# Side-chain swaps in a minibinder against an MmcQ/YjbR family protein

The target was an MmcQ/YjbR family DNA-binding protein from Chloroflexota.

Target sequence: MPESPRPTPRKKATPKPPTDPFERARLLCLAFPEVIERPSHGEPAFFVKGKLFVTFSVDHHHDGEEALWIKAAPGVQEMLIDDDPEHYYRPPYVGPSGGVAARMNRKAIPWEDIEALIRDAWMLAAPKRLVATLPPPDD

Starting binder sequence: SRLRRLFLRFFRRQLREFPDQPDLRDAVEPPLDRGDSEELIDRAERYLDSHPEADPAVRKFVEHFVEALRVFRGR

Predicted structure:
Amino acid sequence: MPESPRPTPRKKATPKPPTDPFERARLLCLAFPEVIERPSHGEPAFFVKGKLFVTFSVDHHHDGEEALWIKAAPGVQEMLIDDDPEHYYRPPYVGPSGGVAARMNRKAIPWEDIEALIRDAWMLAAPKRLVATLPPPDD
Amino acid sequence: SRLRRLFLRFFRRQLREFPDQPDLRDAVEPPLDRGDSEELIDRAERYLDSHPEADPAVRKFVEHFVEALRVFRGR
């Protein structure tokens, strides 16, 4: 029998995400192993073992949008833009090497997909040994 | 996952940009139709191995999509 019963019932197992889309994205990035947040060109950026995988574009000075710039596998940028040009575009700097931008200043942000893209970005940047510690995705 | 299924559909559409590649389509369309990423990777790699003289653009296309499929598997 437990020696110290819980004083109150636990709330939902999945707490409500932040209303601010950049704060929501920050929590998603920081949930992965060994992620460090530090500025890159004056904007928040997220690294694993010194490799950048997500940058925020919050101040509009870079390309006139509010977005996440997400490291992506070859072909994924083109796929996302073809499928959903309202939410995805080719950012400067990382766009020519395959990174994709996901707009944070639009309606109906596709969070389920963005969460998966952030996971994929971390996996691309992280060493294989660290990737192997992550549980496999559900089928 | 949703992104993996979307990517496989996108790959199928991009395959139409290579109309003169029946050996490629024969290799990859059956696993595409089944949504079988493991078989797709295997067959795409066997295509690359058996067609070293294929158009470099075709080879790069296949190599890039195999790389992306491996990420979707979580490897």
């Amino acid at each position: 029998m437990p020696e110290s019963p819980r004083p109150t019932p636990r709330k939902k197992a999945t707490p409500k995400p932040p209303t601010d889309p950049f704060e929501r994205a920050r929590l998603l990035c920081l949930a992965f192993p060994e992620v460090i947040e530090r500025p890159s060109h004056g904007e928040p950026a997220f690294f694993v073992k010194g490799k950048l995988f997500v940058t925020f574009s919050v101040d509009h000075h870079h390309d006139g949008e509010e977005a996440l710039w997400i490291k992506a596998a070859p072909g994924v940028q083109e796929m996302l833009i073809d499928d959903d040009p309202e939410h995805y575009y080719r950012p400067p700097y990382v766009g020519p090497s395959g990174g994709v931008a996901a707009r944070m200043n639009r309606k109906a942000i596709p969070w389920e997909d963005i969460e998966a893209l952030i996971r994929d970005a971390w996996m691309l940047a992280a060493p294989k040994r660290l990737v192997a510690t992550l549980p496999p995705p559900d089928d | 996952s949703r992104l993996r299924r979307l990517f496989l559909r996108f790959f199928r559409r991009q395959l139409r940009e290579f109309p003169d590649q029946p050996d490629l389509r024969d290799a990859v369309e059956p696993p595409l139709d089944r949504g079988d990423s493991e078989e797709l990777i295997d067959r795409a790699e066997r295509y690359l191995d058996s067609h070293p003289e294929a158009d470099p653009a075709v080879r790069k296309f296949v190599e890039h999509f195999v790389e992306a499929l491996r990420v979707f598997r979580g490897r």

All structures were computer models, and the effects on binding were predicted from those models rather than measured.

## F72M

The F72M swap increased predicted affinity, and the mutant became the running best. In binder helix 4, F72 had rested against target V76, whereas methionine only grazed V76, D120 and P137. A flexible chain may have fitted this space more easily than a rigid ring, although such light contacts offered little explanation.

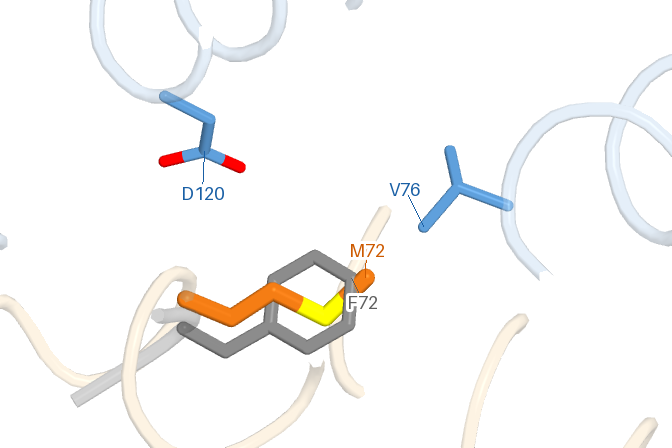
Close-up of F72M with target V76 and D120, showing the old side chain in gray, the new one in orange and target residues in blue. Here and below, any dashes link polar atoms that lie close in one sampled model; the text counts only contacts that most of the models share.

## R4Q

Predicted affinity was lower with R4Q, which was set aside. Neither side chain at this helix 1 position engaged the target consistently, and binder R9 even gained a salt bridge to target D83. The contacts did not explain the decrease, but losing positive charge near an acidic surface may have contributed.

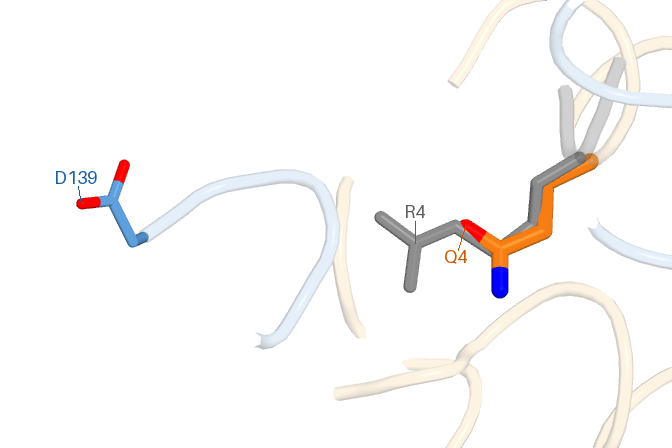
Close-up of R4Q with target D139.

## R73M

R73M raised predicted affinity and was carried forward with F72M. The helix 4 arginine had brushed target P136 and P137, while methionine brushed only P137. Elsewhere, binder R9 formed a salt bridge with target D83. An uncharged chain may have suited the proline-rich surroundings, since prolines offer arginine no charged partner.

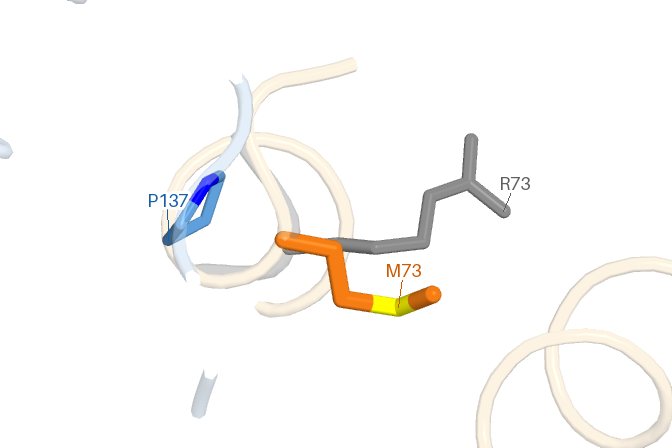
Close-up of R73M with target P137.

## R4E/F7Y/P22V

The R4E/F7Y/P22V mutant had much lower predicted affinity and was dropped. In the running best, binder R4 now formed a salt bridge with target D139; glutamate only skimmed that residue and brought a like charge near it. In the same helix, F7 had lain against target G75, V76 and M79, and tyrosine kept only V76 and M79. Position 22, in helix 2, stayed clear of the target.

New contacts from binder R2 to target D83 and from binder L3 to target D113 did not compensate. Charge reversal and a hydroxyl on a nonpolar patch were both plausible liabilities, but their effects could not be separated.

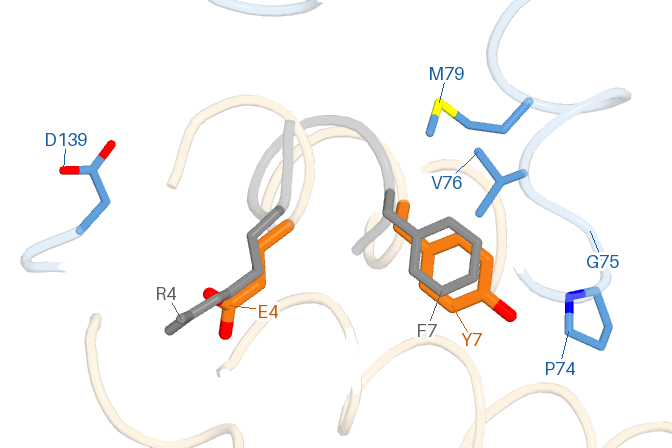
Close-up of F7Y and R4E with target P74, G75, V76, M79 and D139.

## L6K/R25Y/H64D

Predicted affinity increased with L6K/R25Y/H64D, and all three swaps entered the running best. In helix 1, L6 had leaned on target M79 and D83. Lysine preserved those contacts and added salt bridges to target D83 and D113. Position 25, in helix 2, had no lasting target contact before or after, and aspartate at 64, in helix 4, met target P74 as histidine had.

Binder R2 shifted its packing from target D113 to E112 and gained a salt bridge there, while binder R9 lost its bridge to D83. Lysine seemed well suited to position 6, with a hydrocarbon stem for the methionine and a charged tip for the aspartates, but no mutant isolated its contribution.

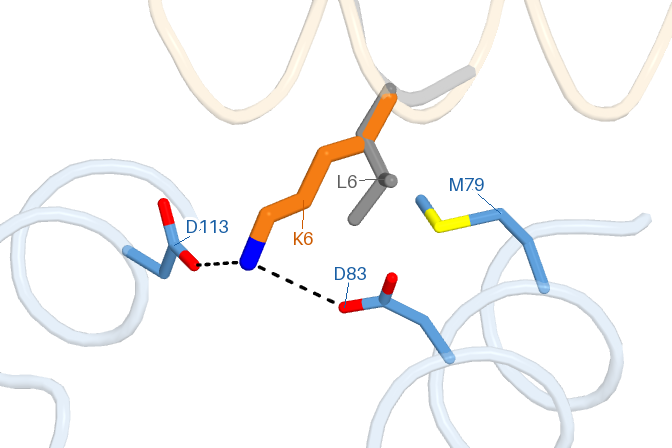
Close-up of L6K with target M79, D83 and D113.

## S1E/K6Q/D64L

S1E/K6Q/D64L sharply decreased predicted affinity and was not kept. Glutamine at 6 still touched target M79, but a hydrogen bond to D83 replaced the salt bridges to D83 and D113. At the binder's N-terminus, S1 had lightly touched target D138 and D139; glutamate pressed against D139, and the bridge from binder R4 to that residue disappeared. Leucine at 64 retained the contact with target P74.

Although binder R13 gained a bridge to target D83, the mutant had removed a positive charge and added a negative one beside target aspartates, a likely source of the decrease.

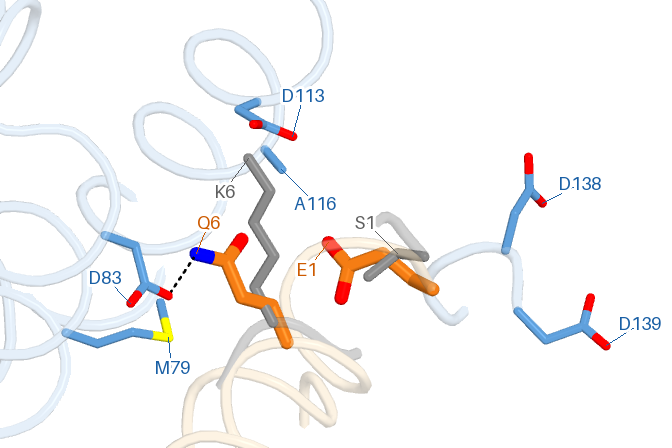
Close-up of K6Q and S1E with target M79, D83, D113, A116, D138 and D139.

## F10Y

With F10Y, predicted affinity was lower, so phenylalanine stayed. Both rings lay against target E78, M79 and D82 from binder helix 1. The added hydroxyl may have been awkward to accommodate, but the unchanged contacts gave no clear reason.

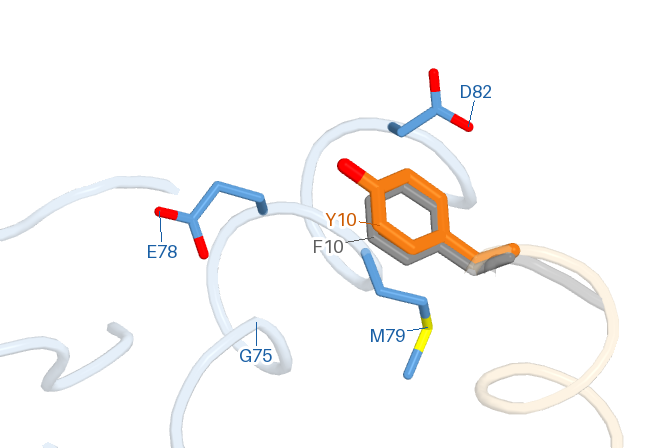
Close-up of F10Y with target G75, E78, M79 and D82.

## R4V

R4V decreased predicted affinity and was discarded. Binder R4 had paired with target D139, whereas the short, nonpolar valine made no sustained contact. Together with R4Q, this single swap suggested that positive charge was useful here, even though the salt bridge did not appear in every model containing R4.

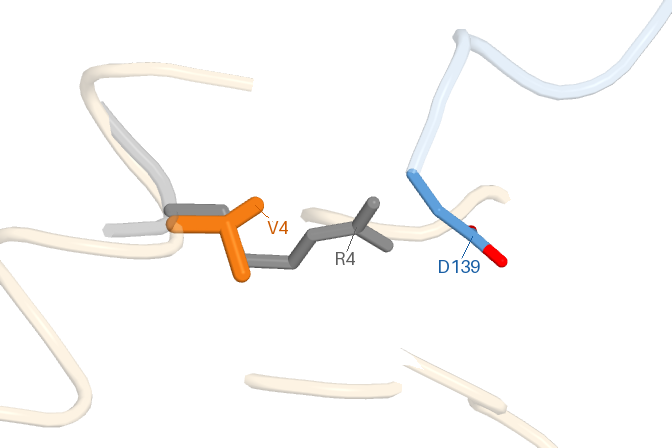
Close-up of R4V with target D139.

## F10I/R13M/D64N

Predicted affinity fell steeply for F10I/R13M/D64N, leaving the running best in place. Binder F10 had spanned target E78, M79 and D82, but the smaller isoleucine reached only M79. One helical turn along, methionine at 13 lost arginine's salt bridge to target D82 and found no other partner. Asparagine at 64 stayed against target P74. The loss of both ring surface and a charge pair from helix 1 probably mattered, in unknown proportions.

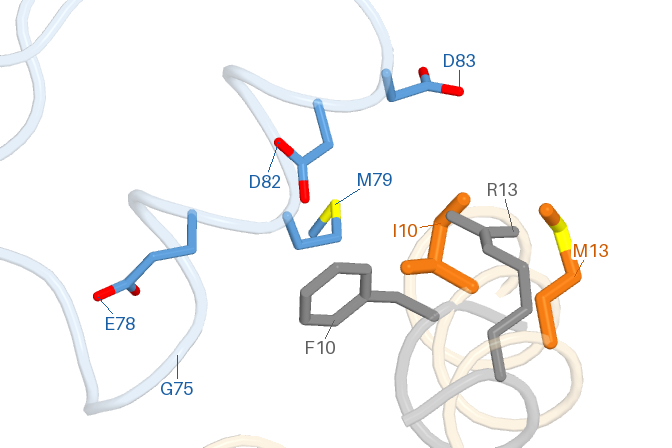
Close-up of F10I and R13M with target G75, E78, M79, D82 and D83.

## F10Y/D23A/L69I

The F10Y/D23A/L69I mutant left predicted affinity about the same and was not adopted. Tyrosine again matched phenylalanine's contacts with target E78, M79 and D82. Binder positions 23, in helix 2, and 69, in helix 4, had no regular target partners with either residue. The contacts did not reveal why the decrease seen with F10Y alone was absent.

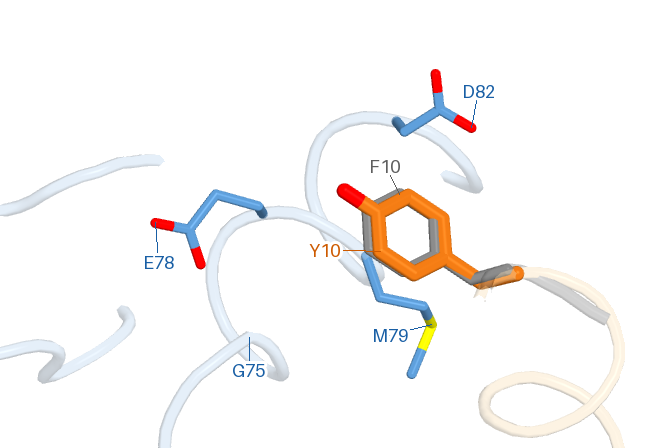
Close-up of F10Y with target G75, E78, M79 and D82.

## E67Y

E67Y gave lower predicted affinity and was rejected. The helix 4 glutamate had touched target P74, and tyrosine extended this to A73 and L124, while binder R4 gained packing against target D139. Broader contact was therefore no guarantee of improvement. The bulky ring may have fitted poorly, but the cause remained unclear.

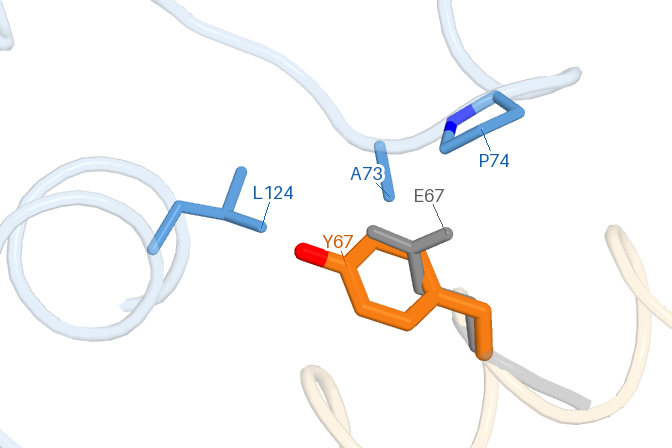
Close-up of E67Y with target A73, P74 and L124.

## L69I

Predicted affinity was essentially unchanged by L69I, and leucine was retained. Neither isomer at this helix 4 position made a persistent target contact, consistent with a conservative swap outside the interface.

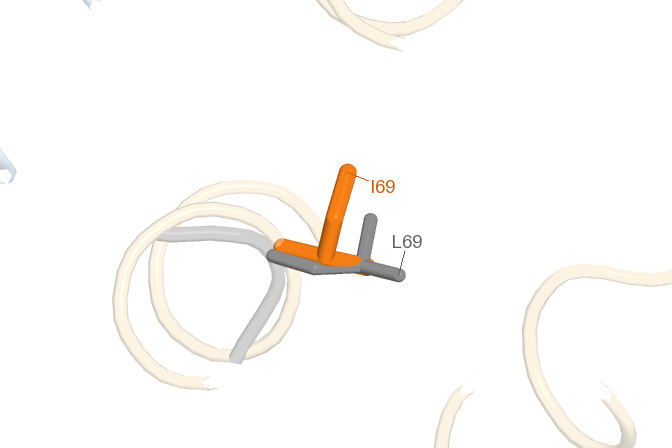
Close-up of L69I, with no target residue near enough to draw.

## S50E

S50E made little difference to predicted affinity and was not carried forward. Serine and glutamate in binder helix 3 both stayed out of regular contact with the target. Added negative charge thus appeared tolerable away from the interface.

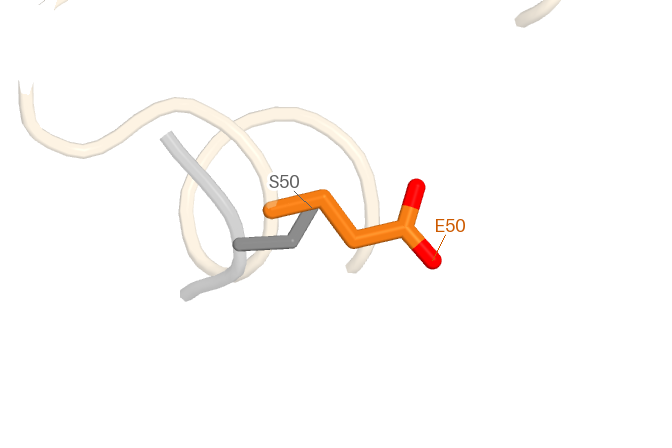
Close-up of S50E, with no target residue near enough to draw.

## L3R

The L3R swap caused a large decrease in predicted affinity and was abandoned. In helix 1, L3 had nestled against target A116 and L117. Arginine kept A116 and formed a salt bridge with target D120, but lost L117. Binder R2 also lost its packing and salt bridge with target E112, and binder K6 came away from target M79.

A long, charged chain on this hydrophobic spot probably disturbed the seating of the helix. Even on an acidic target, a new salt bridge did not make up for the lost fit.

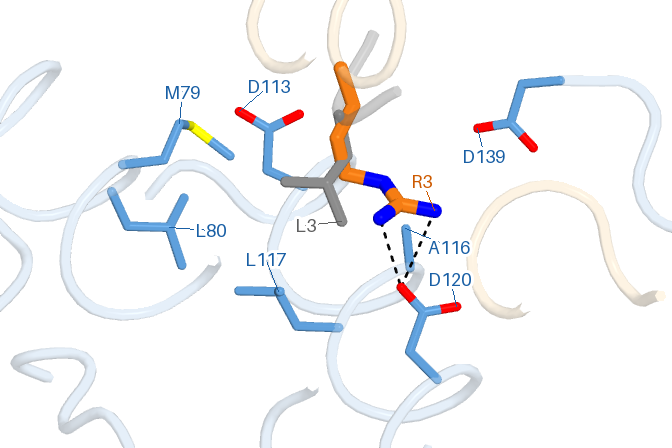
Close-up of L3R with target M79, L80, D113, A116, L117, D120 and D139.

## F10Y/H51N/V58A

For F10Y/H51N/V58A, predicted affinity was comparable to that of the running best, which stood. The ring at 10 kept its contacts with target E78, M79 and D82. Binder positions 51, in a loop, and 58, in helix 4, remained outside the interface. Tyrosine thus seemed tolerable in some combinations, though it never brought a gain.

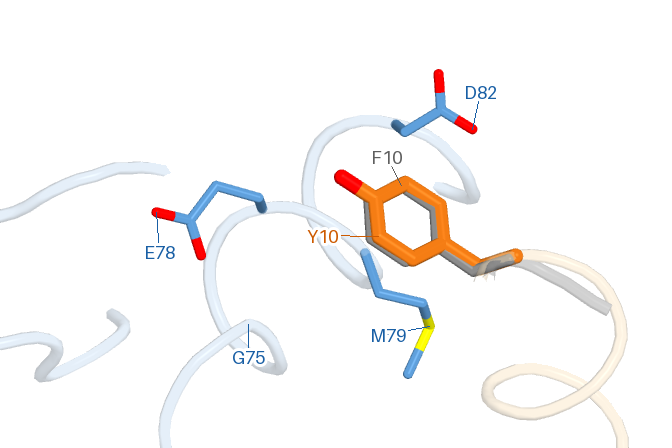
Close-up of F10Y with target G75, E78, M79 and D82.

## F11A/V28L/P30E

F11A/V28L/P30E held predicted affinity roughly level and was not kept. Neither position 11, in helix 1, nor positions 28 and 30, in helix 2, contacted the target reliably before or after. Unlike its neighbor F10, binder F11 appeared to add little to the interface, although this did not establish its value to the binder's own fold.

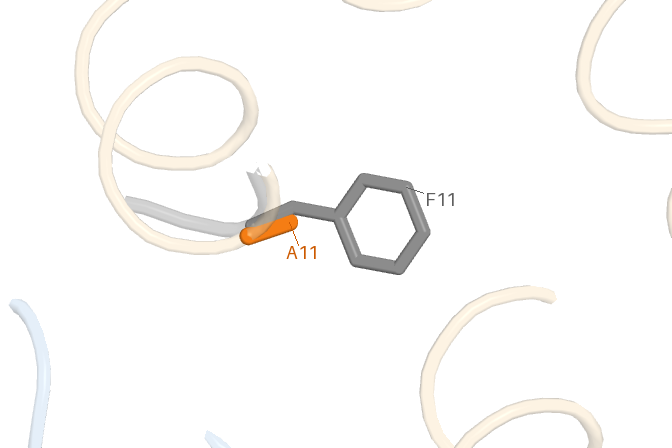
Close-up of F11A, with no target residue near enough to draw.

## F10R/V71R/M72N

Predicted affinity was far lower for F10R/V71R/M72N, and the mutant was dropped. Previously, binder F10 had covered target E78, M79 and D82, V71 had sat against target D120 and L124, and M72 had grazed target V76, D120 and P137. The mutant could not be placed reliably on the target, so its contacts were unknown. Making these positions charged or polar plausibly removed hydrophobic support from helices 1 and 4 together.

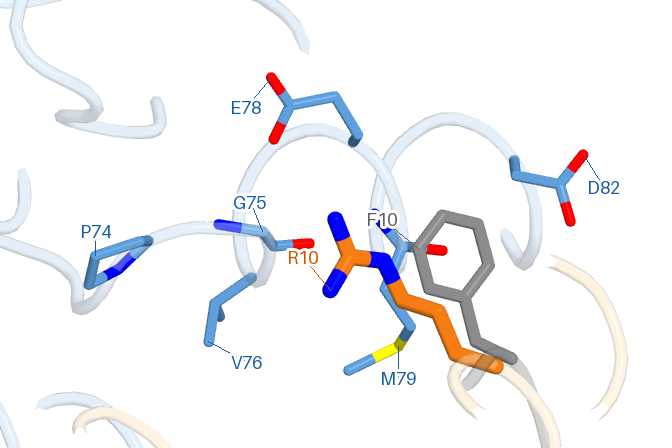
Close-up of F10R, with the mutant laid onto the earlier design's pose, showing target P74, G75, V76, E78, M79 and D82.

## R2G/L3K/F7I

R2G/L3K/F7I greatly decreased predicted affinity and was also discarded. In helix 1, R2 had bridged to target E112 and D113, L3 had met target A116 and L117, and F7 had met target V76 and M79. Modelling gave no trustworthy binding arrangement for the mutant. Glycine removed a charged side chain, lysine put charge where arginine had already fared poorly, and isoleucine removed an aromatic ring. Any of these could have contributed.

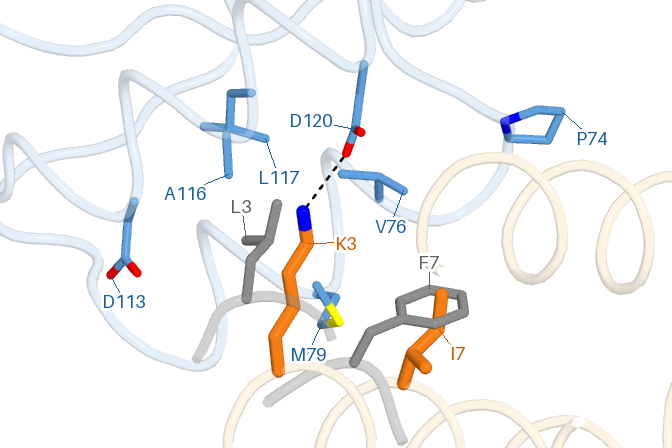
Close-up of L3K and F7I with target P74, V76, M79, D113, A116, L117 and D120.

## The resulting design

The overall best carried L6K/R25Y/H64D/F72M/R73M. Its predicted affinity was much higher than that of the starting binder, and its interface was modelled with confidence.

Final binder sequence: SRLRRKFLRFFRRQLREFPDQPDLYDAVEPPLDRGDSEELIDRAERYLDSHPEADPAVRKFVEDFVEALRVMMGR

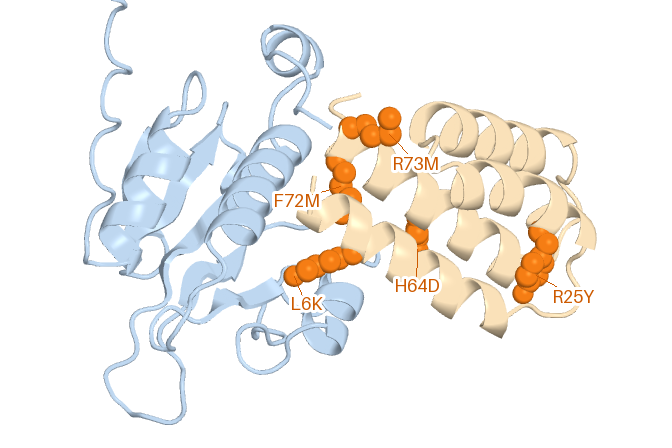
The whole final complex, with the target in pale blue, the binder in pale orange and side chains that differ from the start as orange spheres.

## What the predictions favored

The predictions favored a helix 1 with hydrophobic contacts flanked by positive charges. Binder L3 met target A116 and L117, F7 met V76 and M79, and F10 covered E78, M79 and D82. Leucine at 3 and phenylalanine at 10 had support from single swaps, while F7 was changed only in combinations. Around them, binder R2 paired with target E112 and D113, R4 with D139, K6 with D83 and D113, and R13 with D82. Of these basic residues, only R4 was tested alone.

In helix 4, the favored design placed binder V71 against target D120 and L124, and binder D64 and E67 against target P74, although no preference at 64 was isolated. Methionine was preferred to phenylalanine at 72 and to arginine at 73, despite making only light contact.

The predictions argued against charge at position 3, loss of charge at 4 and tyrosine at 67. Less directly, they disfavored acidic residues near target D139, removal of the charges at 2, 6 and 13, and charged or polar replacements across the hydrophobic contacts. Swaps confined to positions outside the interface generally changed little, and extra contacts did not by themselves bring higher predicted affinity.